# Nanobody variants against a Clostridia cation transporter

The target is a cation transporter from Clostridia, possibly a single domain of it: MLKKIVISKLMKIKVAHSIPGRIRFKVSSLKDIPEEYMIYEKYLHQALKKLNGIESIDVNRVTGSILITYDIKKVYEEKILNWIEVIKEIGLRNLDLIEKYGESNTEYVVDTIEQQLDEAIKKLA

The starting nanobody, numbered sequentially rather than by an antibody scheme: QLQLVESGGGLVQAGGSMRLSCAASRNLGIISMGWHRQAPGKQRELVAKIVGSIETYADSVKGRFTISRDNTKNTVYLQMNSLKVEDTAVYYCAAYRYSSRSYYWGQGTQVTVSS

Predicted starting complex, target first:
């Protein structure tokens, strides 16, 4: 509980720029993510792309920036923001799993979280 | 129907602070809540919005204004610090509903910043 609250505050996400088809996010804690968790970047790409209409994701750990491009005929900014919030919530719910098995059994962690993401995308408003 | 009830606003001296509040009468399907403003002779512009915990600010207010949301009360707040004469405008609460792909607006509240 306390650990999740602290990490949630440290993983503050803000929209830095947004135009139709292109959103840039600032995630101040992104540059502080430990090296042992860097393998999870590709799974972030997979998670984001579960939302139909996402085209590309560019993560810049030096600047703490994430750039997302999307097809405006398929998805709207508010839906993308809502999906990102859901991904963050699922990650926070599984912090104990990630801490315990994130290095020793990455496939187990990923499979568990991916199942939750697949269920969540079906309910996304 | 969905109604947005605004409070706050008024007259304040430059450099001062003010807090706006907006309560939604219902919490059905509201993805985004936020604030827009319209100065005399200008178009309505986004000031700040919040989706879940993700905040967006206009460049002109970054570092001075803070948006926050209390989902238990269906209420959004705008804390405005270091106010400038240029911040003078009618401030409108806005809620975006995905199902209707449209904004719902409050009646507006005047914020006047005097030098």
């Amino acid at each position: 509980m306390l650990k999740k609250i602290v990490i949630s505050k440290l993983m503050k996400i803000k929209v830095a720029h947004s135009i139709p088809g292109r959103i840039r996010f600032k995630v101040s804690s992104l540059k502080d993510i430990p090296e042992e968790y860097m393998i999870y970047e590709k799974y972030l790409h997979q998670a984001l792309k579960k939302l139909n209409g996402i085209e590309s994701i560019d993560v810049n750990r030096v600047t703490g920036s994430i750039l997302i491009t999307y097809d405006i005929k398929k998805v709207y900014e508010e839906k993308i923001l809502n999906w990102i919030e859901v991904i963050k919530e699922i990650g926070l719910r599984n912090l104990d799993l990630i801490e315990k098995y994130g290095e020793s059994n990455t496939e187990y962690v990923v499979d568990t979280i991916e199942q939750q993401l697949d269920e969540a995308i079906k309910k996304l408003a | 129907q969905l109604q947005l009830v605004e409070s706050g606003g008024g007259l304040v001296q430059a450099g001062g602070s003010m807090r706006l509040s907006c309560a939604a009468s219902r919490n059905l399907g509201i993805i985004s809540m936020g604030w827009h403003r319209q100065a005399p002779g200008k178009q309505r512009e986004l000031v700040a919005k919040i989706v879940g915990s993700i905040e967006t600010y206009a460049d002109s207010v970054k570092g001075r204004f803070t948006i926050s949301r209390d989902n238990t009360k269906n209420t959004v707040y705008l804390q405005m610090n270091s106010l400038k004469v240029e911040d003078t405008a009618v401030y409108y609460c806005a809620a975006y509903r995905y199902s209707s792909r449209s904004y719902y607006w409050g009646q507006g509240t005047q914020v006047t910043v005097s030098s």

Every structure and binding judgment here is predicted, and none is measured.

## CDR2 and the neighboring loops along the target helix

The first variant is G52→D/Y103→F. In the starting design, G52 of CDR2 grazes target E85, and Y103 of CDR3 makes only marginal contact with target E78. Computed binding goes down sharply, so the starting design remains the incumbent. The model cannot place this variant reliably, and the pair alone does not show which edit is responsible.

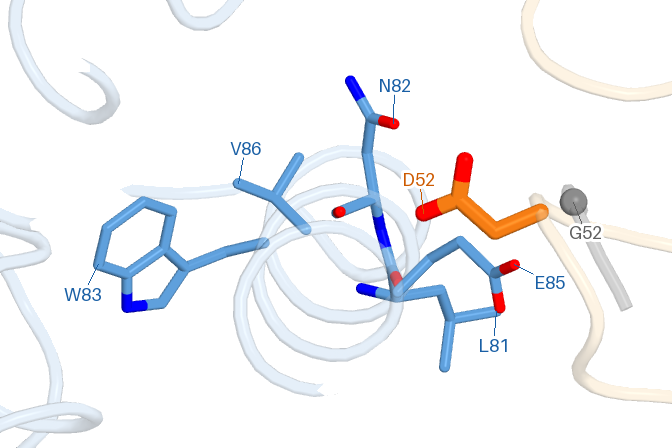
G52→D from the double variant, laid onto the earlier pose, with the old residue in gray, the new one in orange and target L81, N82, W83, E85 and V86 in blue. These views use one predicted model apiece and draw its polar contacts as dashes; the text goes by what most predictions agree on, which may be fewer bonds.

G52→D alone changes the glycine beside target E85 and leaves binder Y103 in place. This variant is also far less likely to bind, by the model, and is dropped. Again no dependable pose emerges. The aspartate is enough to cause a large loss, while the effect of Y103→F remains unknown. A carboxylate may be repelled by E85, or the position may have no room for a side chain.

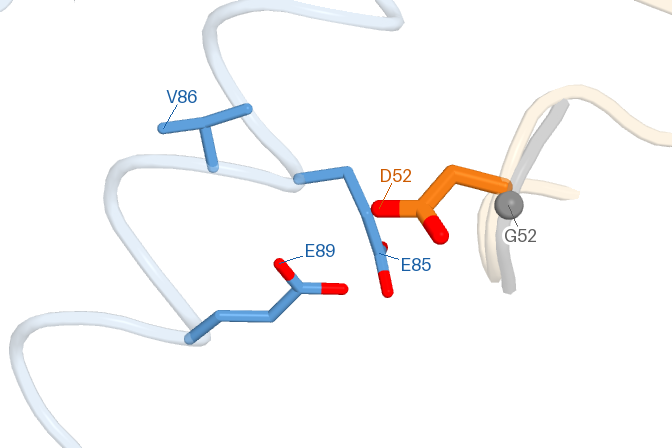
G52→D laid onto the earlier pose, near target E85, V86 and E89.

I31→L/Y98→S alters a CDR1 isoleucine that rests against target E78 and a CDR3 tyrosine that rests against target A125. The result is a better predicted binder and becomes the incumbent. Binder L31 keeps the E78 contact and also reaches target N82, a helical turn farther on, while the much smaller S98 still meets A125. Leucine branches farther from the backbone than isoleucine and may lie better along the helix, but the gain cannot be assigned to either edit alone.

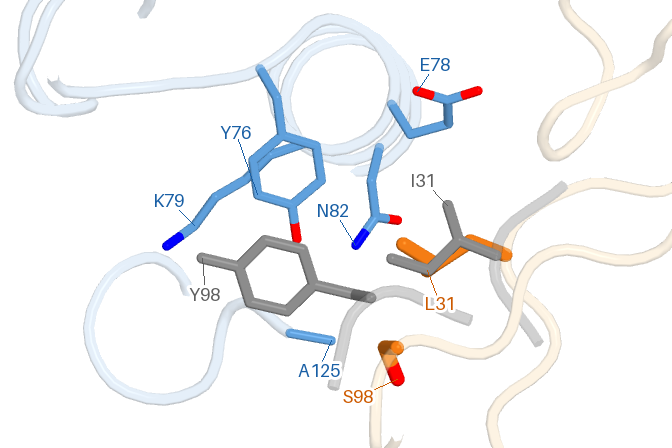
I31→L/Y98→S with target Y76, E78, K79, N82 and A125.

G52→N puts a neutral amide in place of the glycine that skims target E85. It is predicted to weaken binding greatly, and the glycine stays. N52 lies against E85, but its binder neighbor S53 loses a backbone hydrogen bond to E85 and a hydrogen bond to target K88. Since asparagine is about the size of aspartate and uncharged, repulsion cannot explain both results. More likely, glycine's small size or backbone freedom lets this turn sit close to the helix.

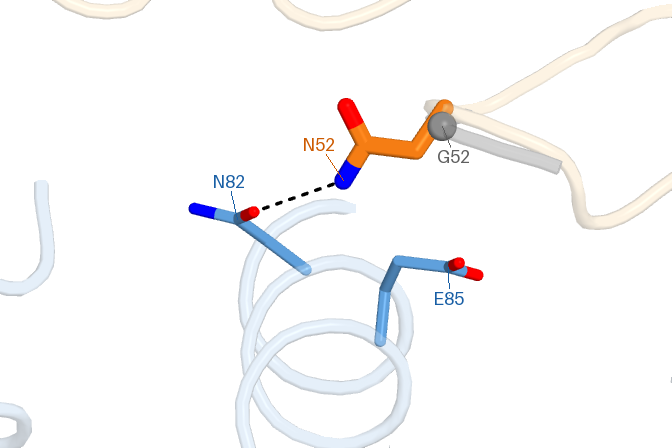
G52→N beside target N82 and E85.

## The hydrophobic patch and the Y76–E78 surface

Y96→F removes the hydroxyl from a CDR3 ring that lies against target Y76 and E78. Computed binding goes up, and the edit joins the incumbent. F96 touches the same residues, so the contacts do not explain the gain. One possibility is that the ring supplies the useful packing, while the hydroxyl is partly buried without a good hydrogen-bonding partner.

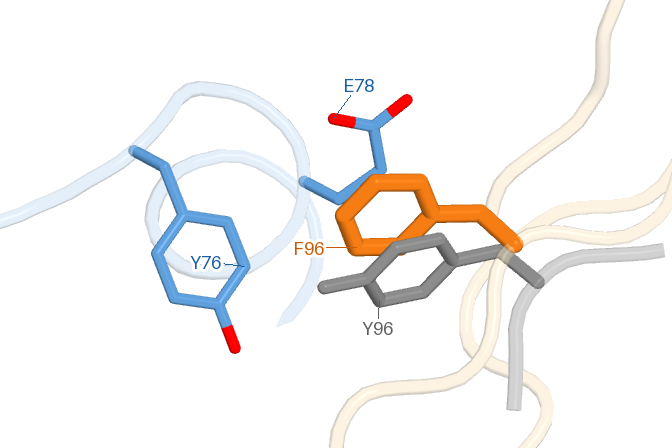
Y96→F with target Y76 and E78.

Binder I54 in CDR2 nestles among target I13, L81 and I84, a hydrophobic patch where a loop meets the helix. I54→Y is computed to be highly unfavorable and is not kept. The prediction gives no trustworthy arrangement of the complex. A long, rigid ring with a polar tip probably fits poorly in a space that suits a compact aliphatic group.

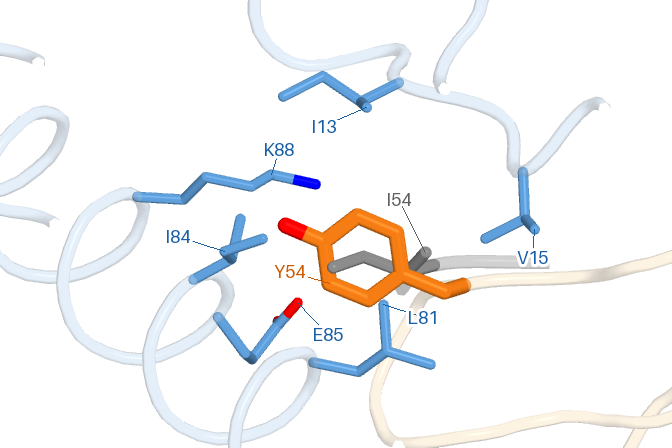
I54→Y among target I13, V15, L81, I84, E85 and K88.

I54→L keeps the size and hydrophobicity of the side chain facing target I13, L81 and I84 but moves its branch point. The variant is a poorer predicted binder, though the loss is smaller than with tyrosine, and the incumbent retains I54. Leucine still touches the same residues. Taken together, the two substitutions suggest that this patch selects for shape as well as hydrophobicity.

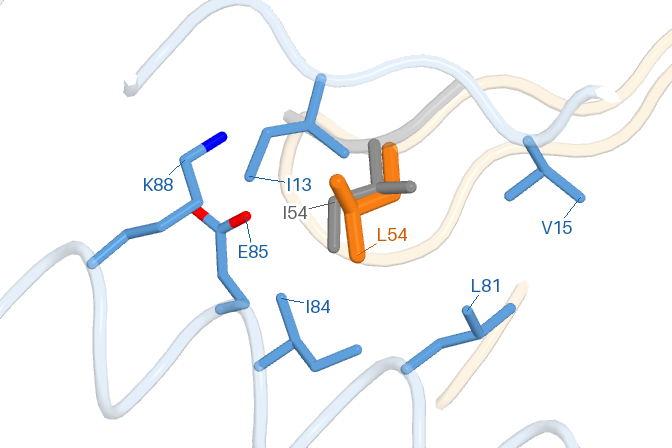
I54→L among target I13, V15, L81, I84, E85 and K88.

L31→I/F96→Y restores two starting residues while keeping binder S98. In the incumbent, L31 contacts target Y76, E78 and N82, and F96 shares Y76 and E78. The pair is predicted to weaken binding and is set aside. Y96 keeps the ring's contacts, whereas I31 reaches only E78. The loss agrees with the earlier preference for phenylalanine at binder position 96, so it does not establish whether isoleucine's narrower contact carries a cost of its own.

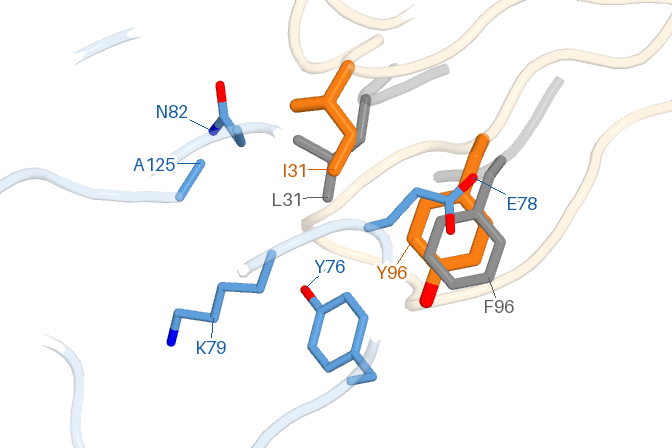
L31→I/F96→Y with target Y76, E78, K79, N82 and A125.

R101→I replaces a CDR3 arginine that leans on target Y76. By the model, the variant is much less likely to bind, and the arginine is retained. The pose is too uncertain for new contacts to be read. Arginine's long chain and flat guanidinium group are well suited to lying against an aromatic ring, and a short, branched isoleucine may be unable to do the same.

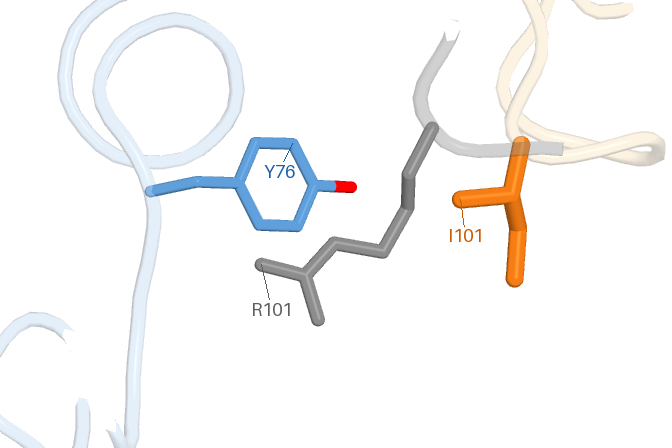
R101→I laid onto the earlier pose, beside target Y76.

V51→K/E55→V changes both flanks of the CDR2 turn. Binder V51 sits against target L81 and N82, and binder E55 forms a main-chain hydrogen bond with the backbone of target V15. Computed binding falls steeply, and neither edit is carried forward. No reliable complex is predicted. Lysine may bring a charge too close to nonpolar L81, while valine could in principle keep the backbone bond but removes a negative charge near a lysine-rich stretch of the target. Either edit, or both, could be responsible.

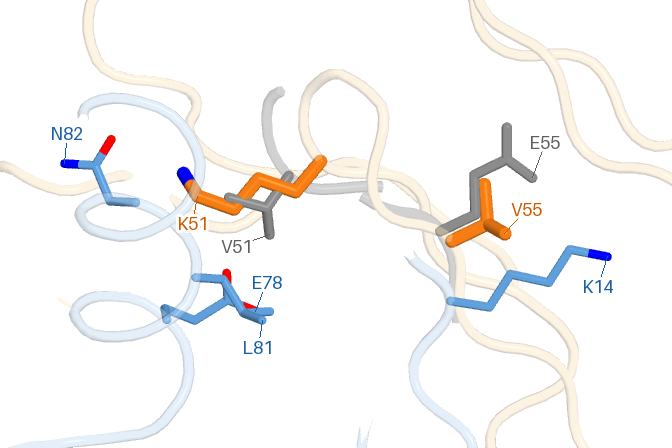
V51→K/E55→V with target K14, E78, L81 and N82.

## CDR1 and CDR3 around target E78

S32→N enlarges a CDR1 serine that only brushes target E78. This makes a far poorer predicted binder, leaving the incumbent unchanged. N32 presses against E78 and hydrogen-bonds to it, but binder L31 loses its packing with target E78 and N82, and binder Y103 loses the hydrogen bond it makes to E78 in the incumbent. The larger residue appears to gain its contact by displacing its neighbors, which shows why a new hydrogen bond has to be weighed against what it disturbs.

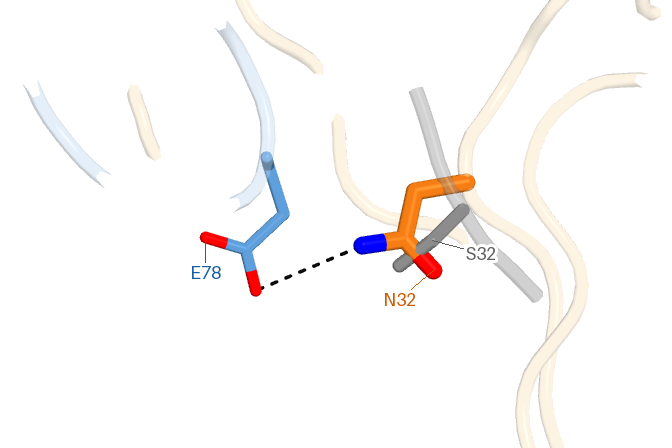
S32→N beside target E78.

F96→W sets a larger ring system where the binder's phenylalanine meets target Y76 and E78. The edit is computed to be unfavorable and is not adopted. W96 still touches both residues, and binder E55 gains a backbone hydrogen bond with target I13, but the bond from binder Y103 to E78 disappears. The bulkier indole may shift the binder enough to upset the arrangement around E78.

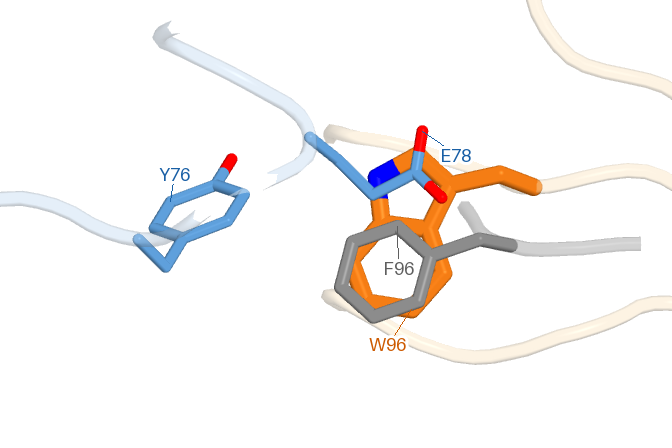
F96→W with target Y76 and E78.

With F96→I, a smaller aliphatic side chain replaces that same ring on target Y76 and E78. Computed binding goes down, so F96 stays. I96 keeps E78 but no longer reaches Y76, and binder Y103 again loses its hydrogen bond to E78. Among the residues tried here, phenylalanine seems to offer enough reach without tryptophan's bulk or tyrosine's hydroxyl.

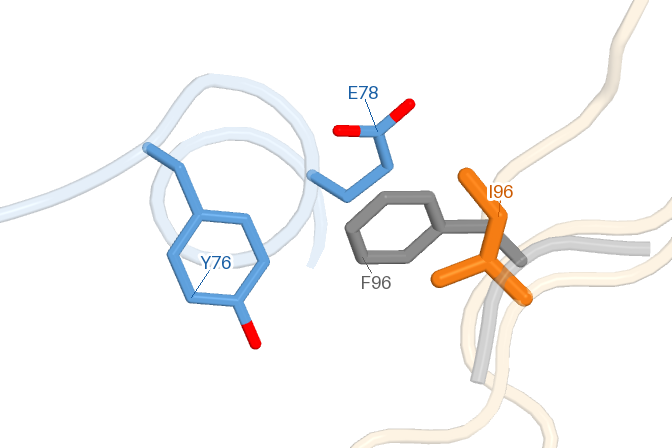
F96→I with target Y76 and E78.

L31→V shortens the CDR1 side chain that spans target Y76, E78 and N82. Predicted binding is essentially unchanged, and the incumbent keeps leucine. V31 holds on to E78 and N82 while giving up Y76, which suggests that the Y76 contact is dispensable from this position. Leucine and valine both reach N82 where isoleucine does not, though no variant isolates the value of that contact.

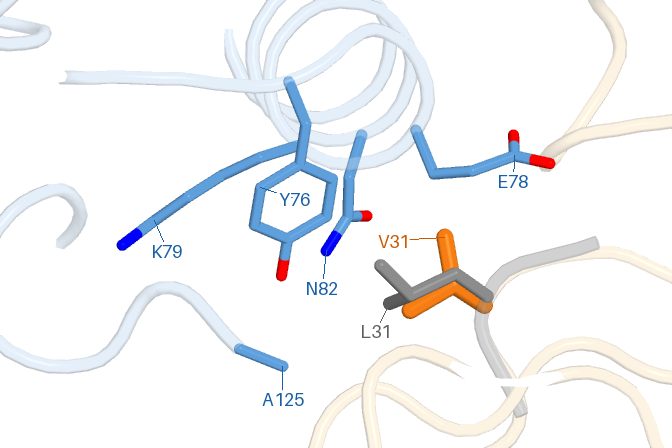
L31→V with target Y76, E78, K79, N82 and A125.

## The target strand and the periphery

T56→G removes the CDR2 side chain that rests on V15 in the target's strand. The variant is less likely to bind, by the model, and threonine is kept. G56 makes only faint contact with V15, and over in CDR1, L31 loses its packing against target E78. Threonine probably contributes both direct packing and backbone stiffness, helping to hold the binder's orientation.

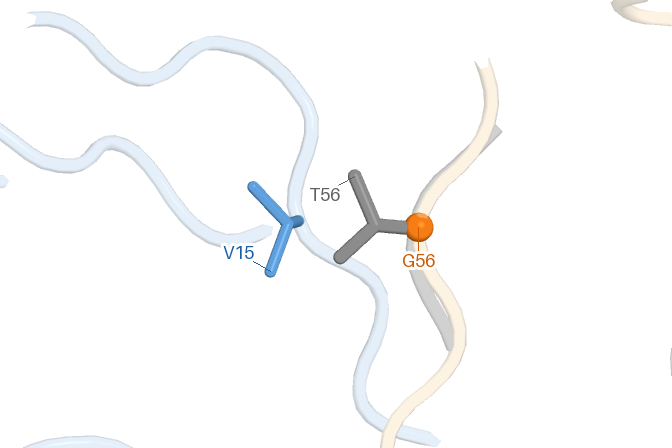
T56→G beside target V15.

L28→D introduces a negative charge at a CDR1 leucine that has no consistent contact with the target. The edit is predicted to strengthen binding, and this variant becomes the incumbent. D28 has no consistent contact either, so the interface contacts offer no explanation. An effect on the shape of CDR1 or a longer-range electrostatic effect is possible, but both are conjecture.

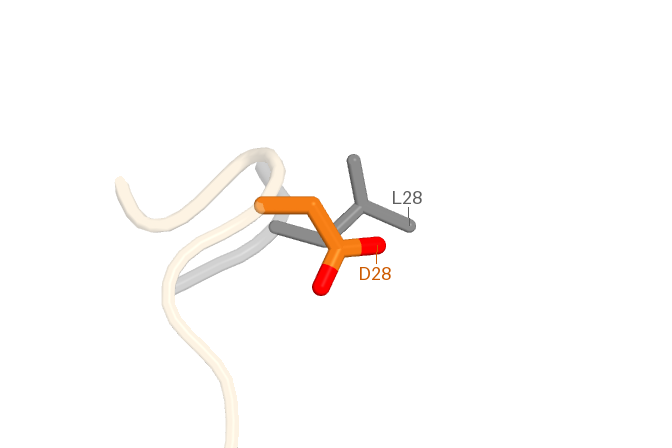
L28→D, with no target residue near enough to be drawn.

## The interface as a whole

The best design carries L28→D/I31→L/Y96→F/Y98→S and is a far better predicted binder than the starting nanobody.

Its sequence is: QLQLVESGGGLVQAGGSMRLSCAASRNDGILSMGWHRQAPGKQRELVAKIVGSIETYADSVKGRFTISRDNTKNTVYLQMNSLKVEDTAVYYCAAFRSSSRSYYWGQGTQVTVSS

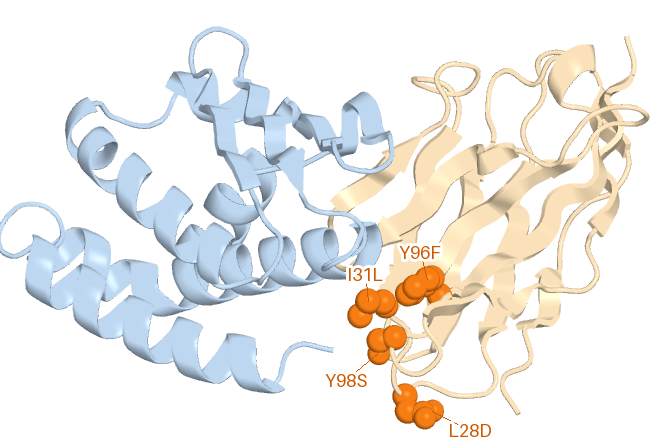
The final complex, with the target in pale blue, the binder in pale orange and the side chains that differ from the start as orange spheres.

In this confidently modelled complex, the binder covers the target helix from E77 to K88, the adjoining Y76 and the segment around I13 and V15. On the CDR2 side, the predictions favor a close fit made with compact residues. Binder I54 is preferred to leucine and especially to tyrosine on the target's I13, L81 and I84 patch. Glycine is favored at binder position 52, next to the hydrogen bonds from S53 to target E85 and K88, and T56 is favored over glycine against target V15. Binder V51 on the helix and E55 on the strand are worth keeping, although they are tested only as a pair. Binder K49 forms salt bridges with target E77 and E78, but no variant tests its importance.

Around target Y76 and E78, the predictions favor a plain phenyl ring at binder position 96, arginine at 101 and a small serine at 32, with leucine or valine about equally acceptable at 31. The hydrogen bond from binder Y103 to E78 looks worth preserving, since several poorer variants lose it. Serine at binder position 98 is enough to touch target A125, and away from the contacts, aspartate is favored over leucine at position 28.

The predictions argue against adding bulk at binder positions 32, 52, 54 and 96, and against shortening the side chains at 56, 96 and 101. They also disfavor edits that gain a new contact at the expense of the existing packing and hydrogen bonds around target E78 and E85.